Client: The target is Cx9C motif-containing protein 4, mitochondrial, from a yeast of the CUG clade, and the binder is a nanobody. Both chains are numbered sequentially from their first residue.

Target sequence: MSDEINETCKPQACAIQNCLMKNGYNESKCSYYIDELYKCCKKFYESNGSSASSVCCPKFNLLQLKLKQRELGQIDANLIDTKHG

Starting nanobody, the first baseline: QVQLVESGGGSVQAGGSLRLSCAASGSVSDLQAMGWFRQAPGKEREGVAALDTDDGSTYYANSVKGRFTVSLDNAKNTVYLQMNSLKPEDTALYYCAASDILFGIRSLNFRVDYWGQGTQVTVSA

In silico complex, binder last:
């Protein structure tokens, strides 16, 4: 599959789905892969700005909430939007 | 947080129709996919129909194409499943489903972040 910006983080999304299928859609058994996706999506938005999108990532504001809840860091939206603006 | 509440299930004779509804509440503006899964006794849960909440694109399992229609009322945050020409093999517990991401929607094999409680559909021969 392509590494185009619209599908950024696809390997991580695939890994979650493979894990969920093996575990009867029990997310608690797939927490590692979920964290890896959110870390990938963090870098995606840091590189491309808060208005970018990938089918593999939550929307920017939701991703920020997930990062906070899982203690995976935060993105400075004002800084990245100024750089990519 | 998103809550999904299904309604509209019931019993019908083969050839009949039913319309399922799923009202979404909470942080609904972040949802990227909504749709329906079903699970018959002794079978795995399977995707039935889904839609992209942004552009309205719809996707269907081959077994229901031409008979089922999924739609969204944005004003009410309610997704519908119109089921026509029902067959006994459509008998199942139908679940409303929603996702924070879009990946996998075209194959109906996507991460579901929010599930409804399920509504029973029973189709008599």
């Amino acid at each position: 599959m392509s590494d185009e910006i619209n599908e950024t983080c696809k390997p991580q999304a695939c890994a979650i789905q493979n894990c969920l299928m093996k575990n009867g859609y029990n997310e608690s058994k797939c927490s590692y892969y979920i964290d890896e996706l959110y870390k990938c999506c963090k870098k995606f938005y840091e590189s491309n700005g808060s208005s970018a999108s990938s089918v593999c990532c939550p929307k920017f504001n939701l991703l920020q909430l997930k990062l906070k809840q899982r203690e995976l860091g935060q993105i400075d939206a004002n800084l990245i939007d100024t750089k990519h603006g | 947080q998103v809550q999904l509440v299904e309604s509209g299930g019931g019993s019908v004779q083969a050839g009949g129709s039913l319309r399922l509804s799923c009202a979404a509440s909470g942080s609904v503006s972040d949802l990227q996919a909504m749709g329906w899964f079903r699970q018959a006794p002794g079978k795995e849960r399977e995707g039935v129909a889904a839609l992209d909440t942004d552009d309205g694109s719809t996707y269907y399992a081959n077994s229901v194409k031409g008979r089922f229609t999924v739609s969204l009322d944005n004003a009410k945050n309610t997704v519908y499943l119109q089921m026509n020409s029902l067959k006994p093999e459509d008998t199942a517990l139908y679940y409303c489903a929603a996702s924070d991401i879009l990946f996998g929607i075209r194959s109906l094999n996507f991460r579901v972040d929010y599930w409804g409680q399920g509504t029973q559909v029973t189709v008599s021969a």

Everything here, structures and outcomes alike, is computed by a structure prediction model; no experiment has tested it.

Trial 1 makes two mutations in the binder's CDR3 loop: proline in place of Ile101 and tryptophan in place of Phe110. How does the pair fare?

Consultant: It is predicted to be strongly damaging, so the baseline stands. In the baseline, Ile101 sits against the target's Cys56, Cys57 and Pro58, while Phe110 only grazes Gln17 and Tyr25. The model gives no reliable placement for either new side chain. Proline's rigid ring may disturb the loop, but the two mutations can't be separated.

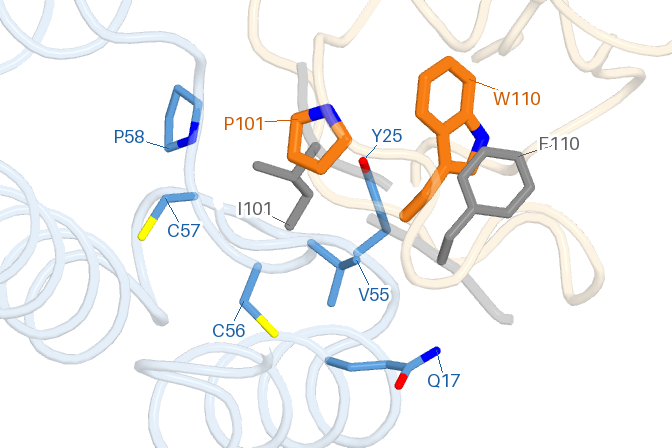
Proline in place of Ile101 and tryptophan in place of Phe110, near target Gln17, Tyr25, Val55, Cys56, Cys57 and Pro58; old side chains gray, new ones orange, target residues blue. Only one of the repeated predictions is pictured each time, with dashes for its possible hydrogen bonds; some don't hold up in repeat predictions, and the text doesn't count them.

Client: Trial 2 puts isoleucine in place of Leu31, in CDR1, and valine in place of Leu102, in CDR3. Both stay greasy. Does that matter?

Consultant: The double mutant underperforms the baseline in silico, by a plain margin, and is dropped. Leu102 pairs backbone to backbone with the target's Val55 and also rests its side chain there; valine keeps both contacts. Leu31 has only a marginal touch on Lys59, which isoleucine loses. Valine's smaller side chain may fill the space less well, though the contacts don't settle it.

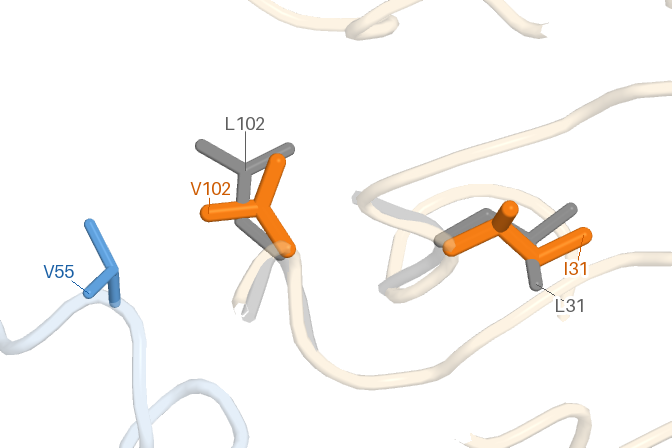
Valine in place of Leu102 and isoleucine in place of Leu31, with target Val55.

Client: Trial 3 adds positive charge twice: arginine in place of Gln32 in CDR1, and lysine in place of Asp100 in CDR3. What happens to predicted affinity?

Consultant: It falls a long way, and neither mutation is kept. Arg32 looks good on paper: it retains Gln32's hydrogen bond to the backbone of the target's Cys57 and its contact with Lys59, and adds hydrogen bonds at Ser53 and Ser54. Lys100 still lies against Leu62, as Asp100 does, but now sits close to the target's Lys66. Repulsion between those like charges is a likely contributor.

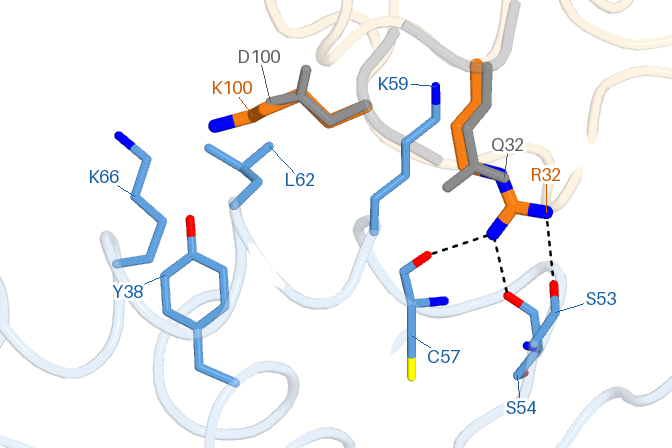
Arginine in place of Gln32 and lysine in place of Asp100, with target Tyr38, Ser53, Ser54, Cys57, Lys59, Leu62 and Lys66.

Client: Trial 4 stays in CDR3, with methionine in place of Ile101 and glycine in place of Asn109. Is the pair tolerated?

Consultant: No, it is predicted to be much worse than the baseline, which remains. Met101 reaches the target's Leu37 but gives up Cys57. Asn109 hydrogen-bonds to Gln17 and rests against it; Gly109 only grazes that residue, probably because it has no side chain to offer. Asp100 gains a salt bridge with Lys66, yet that doesn't rescue the design.

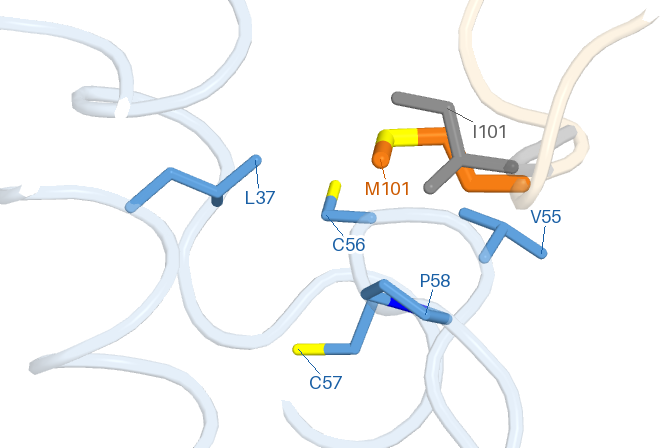
Methionine in place of Ile101, with target Leu37, Val55, Cys56, Cys57 and Pro58.

Client: Trial 5 has histidine in place of Phe110 and tyrosine in place of Asp113, both in CDR3. Asp113 is acidic; what does losing it do?

Consultant: The combination is predicted to be heavily damaging, and the baseline is unchanged. Asp113 lies near the target's Glu27, an unfavorable pairing of negative charges, so removing it might seem helpful. But the model can't place either new residue with confidence, so the contacts offer no explanation.

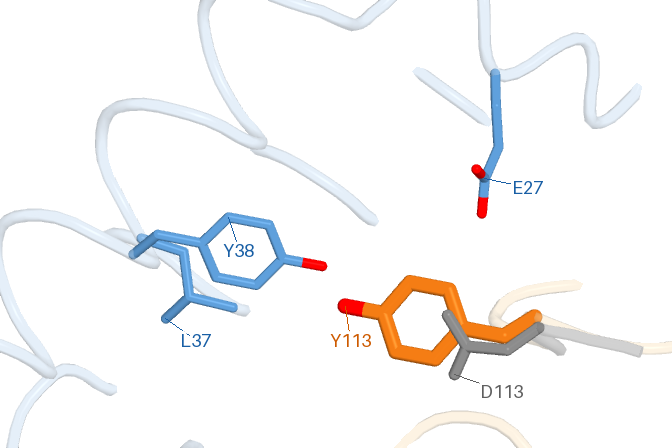
Tyrosine in place of Asp113, laid onto the earlier design's pose, with target Glu27, Leu37 and Tyr38.

Client: Trial 6 returns to two earlier positions, with aspartate in place of Leu31 and tyrosine in place of Leu102. Does a charge in CDR1 or an aromatic ring in CDR3 help?

Consultant: Together they underperform badly in silico, and the baseline holds. Asp31 does settle against the target's Lys59 and Leu62. However, Gln32 loses its contacts with Cys57 and Lys59, and Asp30 leaves Leu62. Tyr102 keeps the backbone pairing with Val55 but not the side-chain contact. The disturbed CDR1 contacts may account for part of the drop, but the two mutations can't be told apart.

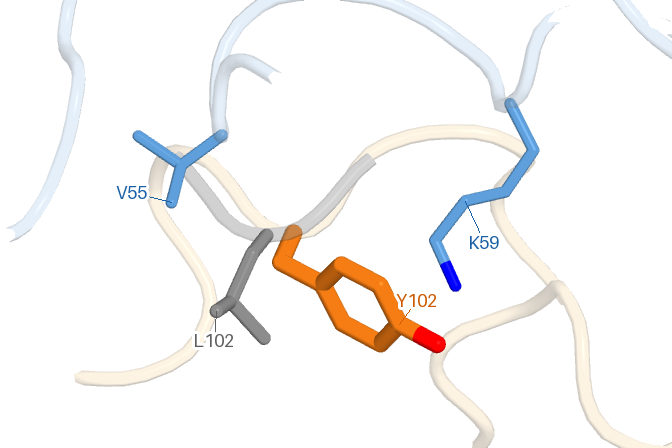
Tyrosine in place of Leu102, with target Val55 and Lys59.

Client: Trial 7 is a single mutation in CDR3, lysine in place of Arg111. The positive charge stays. Does anything change?

Consultant: Yes: it is predicted to be advantageous, and Lys111 joins the baseline. Arg111 forms a salt bridge with the target's Glu27, a hydrogen bond to Tyr38, a backbone hydrogen bond to Gln17, and contacts with Leu20 and Ile34. Lysine gives up the salt bridge but keeps the Tyr38 bond and lies against Ile16, Ile34, Leu37 and Tyr38. Its slimmer, largely nonpolar chain may suit these neighbors better. Asp113 also no longer crowds Glu27.

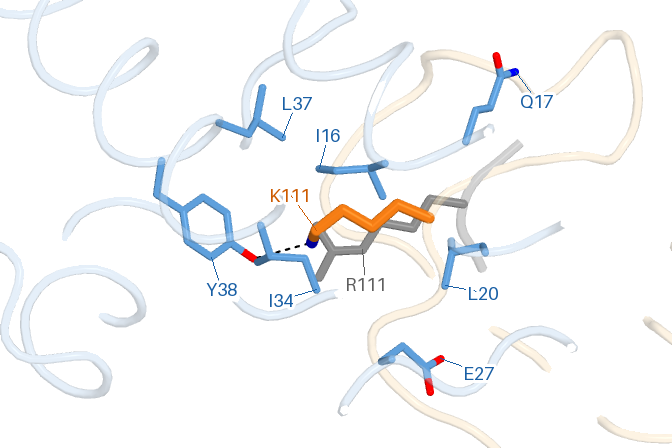
Lysine in place of Arg111, with target Ile16, Gln17, Leu20, Glu27, Ile34, Leu37 and Tyr38.

Client: Trial 8 builds on that baseline with tyrosine in place of Asp100, alone. Would a larger aromatic side chain do more in this part of CDR3?

Consultant: It is predicted to be severely damaging, so Asp100 stays. In the new baseline, Asp100 hydrogen-bonds to the target's Tyr38 and touches Pro58 and Leu62. Tyr100 holds Leu62 and adds Lys66, but loses the other two. Lys111 also drops its own bond to Tyr38. The loss of a compact acidic group is a plausible cause, and here no second mutation clouds the result.

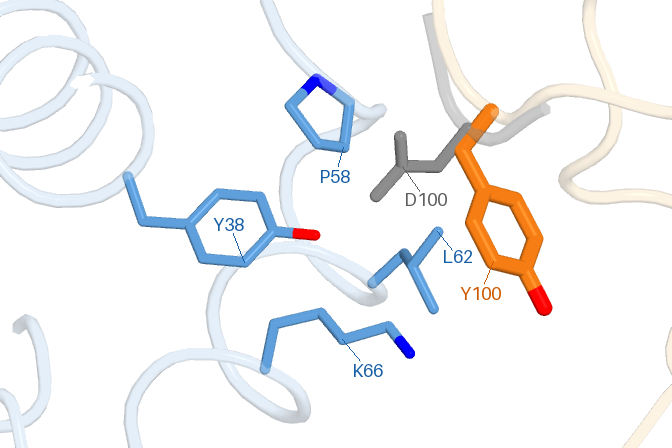
Tyrosine in place of Asp100, with target Tyr38, Pro58, Leu62 and Lys66.

Client: Trial 9 tries tryptophan in place of Phe110 again, this time with valine in place of Ser107, also in CDR3. How does it compare?

Consultant: Predicted affinity falls sharply, and the baseline is kept. Neither original residue does much: Ser107 brushes the target's Gln17, and Phe110 brushes Leu20 and Tyr25. Trp110 still only grazes Tyr25, and Val107 finds no lasting contact. The losses lie elsewhere, including Asp113's hydrogen bond to Tyr38. Tryptophan's extra bulk may shift the loop, but that is a guess.

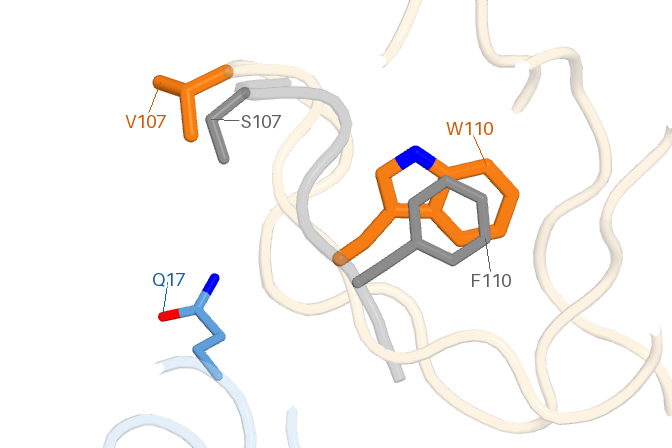
Tryptophan in place of Phe110 and valine in place of Ser107, with target Gln17.

Client: Trial 10 tests phenylalanine in place of Lys111 by itself. If that pocket is greasy, is a fully nonpolar side chain an improvement?

Consultant: Far from it: the mutant is predicted to be much worse, and Lys111 remains. Phe111 touches the target's Ile16, Leu20 and Ile34, so it does find greasy partners. What it loses is contact with Leu37 and Tyr38, including the hydrogen bond to Tyr38. The site probably needs a polar end as well as a nonpolar stem.

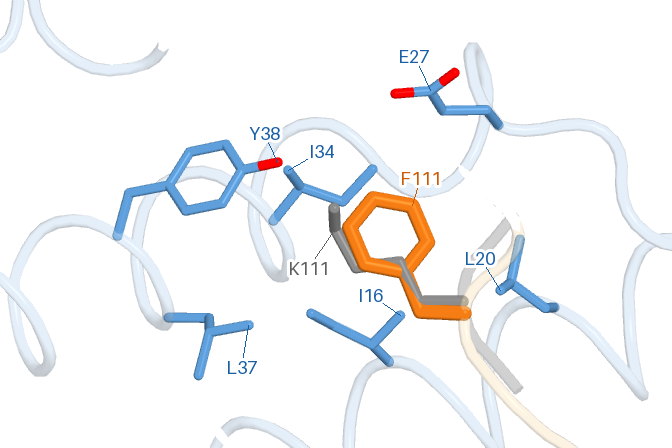
Phenylalanine in place of Lys111, with target Ile16, Leu20, Glu27, Ile34, Leu37 and Tyr38.

Client: Trial 11 combines isoleucine in place of Ser29, in CDR1, with serine in place of Asn109, in CDR3. What does the model say?

Consultant: The pair outperforms the baseline in silico, and both mutations are carried forward. Ser29 only skims the target's Lys59, and Ile29 has no steady contact. Ser109 keeps a hydrogen bond and contact with Gln17, and its backbone bonds to Tyr25; the backbone of Phe110 now does so too. Serine's small polar side chain seems to fit, but the gain can't be assigned to either mutation.

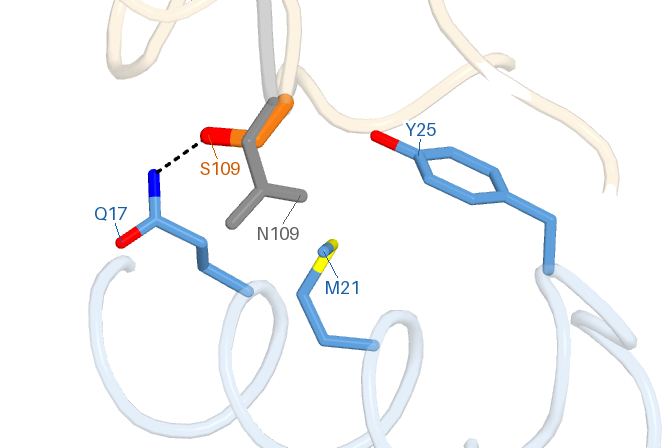
Serine in place of Asn109, with target Gln17, Met21 and Tyr25.

Client: Trial 12 places glutamate in place of Ile101 and methionine in place of Ser109. Can either CDR3 position take such a change?

Consultant: Not as a pair: the result is predicted to be far below the baseline, which stands. Glu101 still lies against the target's Cys56, Cys57 and Pro58, but a charged group is probably a poor match for that largely nonpolar patch. Met109 swaps the side-chain hydrogen bond to Gln17 for a backbone one and leans on Met21. Asp100 also loses its bond to Tyr38.

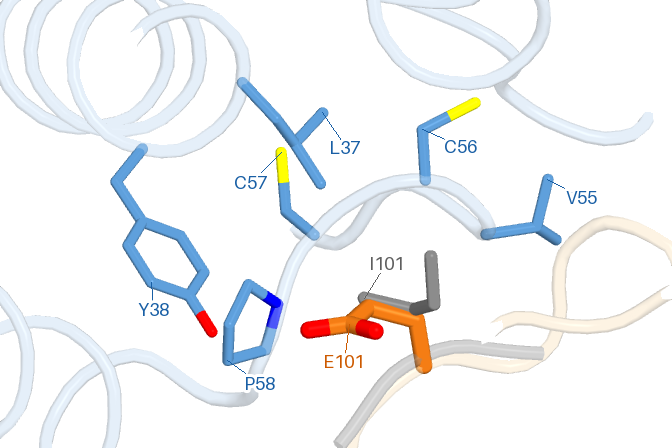
Glutamate in place of Ile101, with target Leu37, Tyr38, Val55, Cys56, Cys57 and Pro58.

Client: Trial 13 pairs leucine in place of Asp30, in CDR1, with aspartate in place of Ser109. Is this exchange tolerated?

Consultant: It is predicted to be very damaging, and neither mutation survives. Asp30 touches the target's Lys59 and Leu62; leucine holds only Leu62, perhaps because it has no charge to offer the lysine. Asp109 keeps the hydrogen bond to Gln17 but loses the closer contact there and the backbone bond to Tyr25.

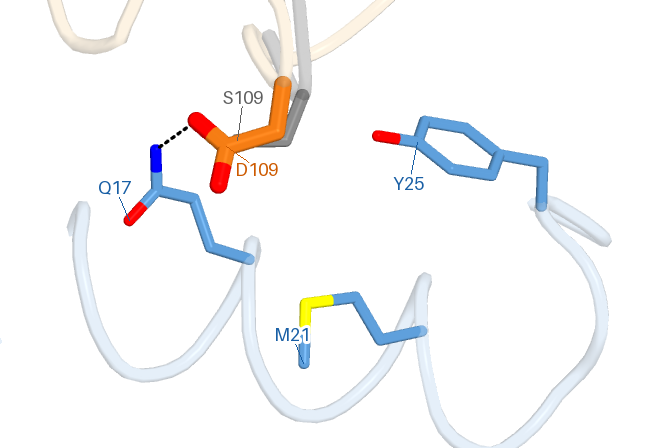
Aspartate in place of Ser109, with target Gln17, Met21 and Tyr25.

Client: Trial 14 stays at the same CDR3 position: threonine in place of Ser109, alone. Does the extra methyl group count?

Consultant: Hardly: the mutation is predicted to be neutral, and the baseline keeps serine. Thr109 retains every contact Ser109 makes with the target's Gln17 and Tyr25, and adds a touch on Met21. The likeliest reading is that both residues are small and carry a hydroxyl group.

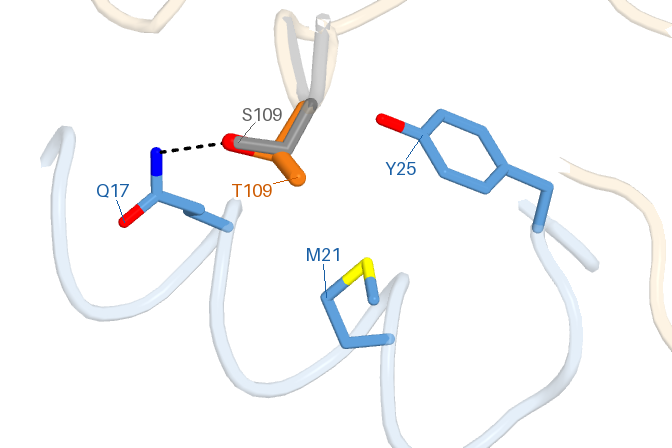
Threonine in place of Ser109, with target Gln17, Met21 and Tyr25.

Client: Trial 15 makes two mutations in CDR3: leucine in place of Ile101 and tyrosine in place of Phe103. Are they close enough to pass?

Consultant: They are not: predicted affinity drops steeply, and the baseline stays. Leu101 keeps the target's Cys56 but loses Cys57 and Pro58, perhaps because its differently branched side chain fits less snugly. Tyr103 preserves all of Phe103's contacts, with Lys10, Ala13, Cys14, Gln17, Cys56 and the Val55 backbone. Hydrogen bonds from Asp113 to Tyr38 and Trp115 to Glu27 disappear too.

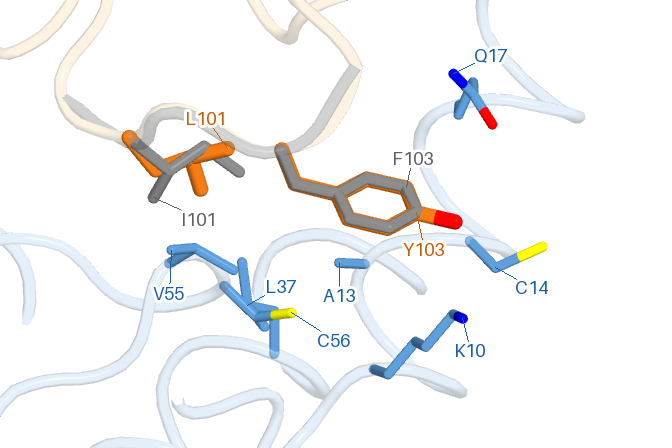
Tyrosine in place of Phe103 and leucine in place of Ile101, with target Lys10, Ala13, Cys14, Gln17, Leu37, Val55 and Cys56.

Client: Trial 16 brings back tyrosine in place of Leu102, now with aspartate in place of Tyr114, toward the end of CDR3. What is the verdict?

Consultant: The double mutant is predicted to be worse, though not drastically, and is set aside. Tyr102 this time keeps both its backbone pairing and its contact with the target's Val55. Tyr114 hydrogen-bonds to Lys66, whereas Asp114 makes no steady contact, despite a charge that could attract lysine; its shorter side chain may not reach.

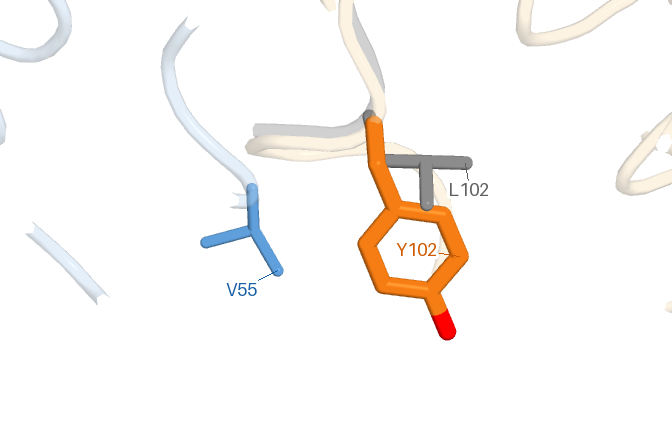
Tyrosine in place of Leu102, with target Val55.

Client: Trial 17 swaps one acid for another, glutamate in place of Asp113. Does the added length matter?

Consultant: The model sees about equal strength, so the baseline keeps aspartate. Asp113 hydrogen-bonds to the target's Tyr38 and forms a salt bridge with Lys66. Glu113 loses the first but keeps the second and rests against Lys66. The preserved negative charge probably explains why so little changes.

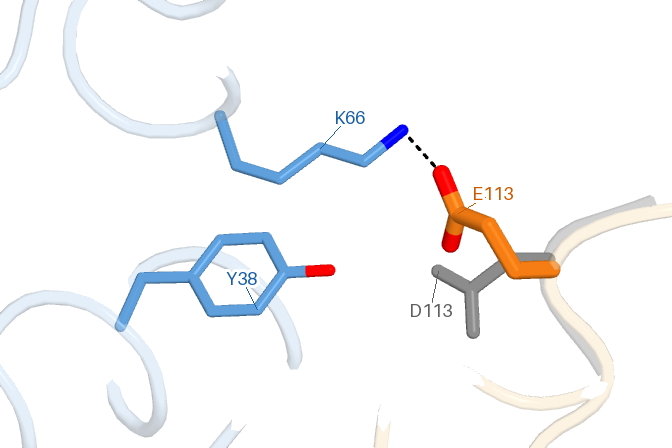
Glutamate in place of Asp113, with target Tyr38 and Lys66.

Client: Which design comes out best overall?

Consultant: The baseline from trial 11, which carries Ile29, Ser109 and Lys111. It is predicted to be far better than the starting nanobody.

Final nanobody: QVQLVESGGGSVQAGGSLRLSCAASGSVIDLQAMGWFRQAPGKEREGVAALDTDDGSTYYANSVKGRFTVSLDNAKNTVYLQMNSLKPEDTALYYCAASDILFGIRSLSFKVDYWGQGTQVTVSA

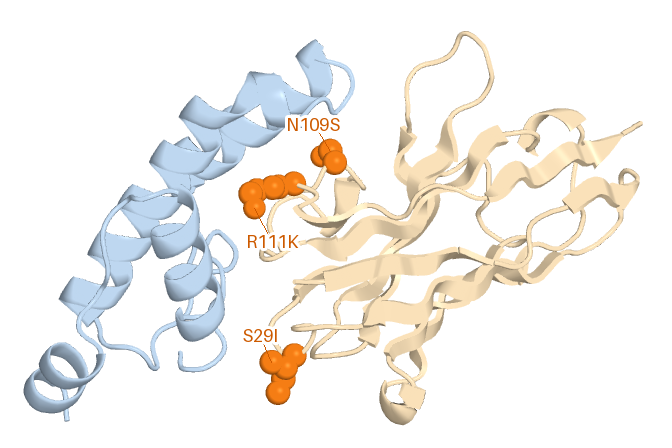
The whole final complex, target pale blue and binder pale orange, with side chains that differ from the start as orange spheres.

Client: What does this target want from a binder?

Consultant: The predictions favor a CDR3 that carries most of the interface, with CDR1 in support.

The clearest lessons come from single mutations. Position 111 favors lysine, nonpolar along its length and polar at its end, over arginine and especially phenylalanine. Position 100 favors aspartate, near the target's Tyr38, over tyrosine. Position 113 favors an acid facing Lys66, aspartate or glutamate alike. Position 109 accepts serine or threonine beside Gln17 and Tyr25.

Other lessons are less certain, because the mutations came in pairs. Isoleucine at 101, against Cys56, Cys57 and Pro58, looks hard to replace: proline, methionine, glutamate and leucine all appear in much weaker designs. Leu102 and Phe103, around Val55 and Cys56, are also best left alone, as are Phe110 and, in CDR1, Asp30 and Gln32.

What to avoid is bulk at position 100, trading away polar contacts with Tyr38 for grease alone and, less certainly, positive charge near Lys66.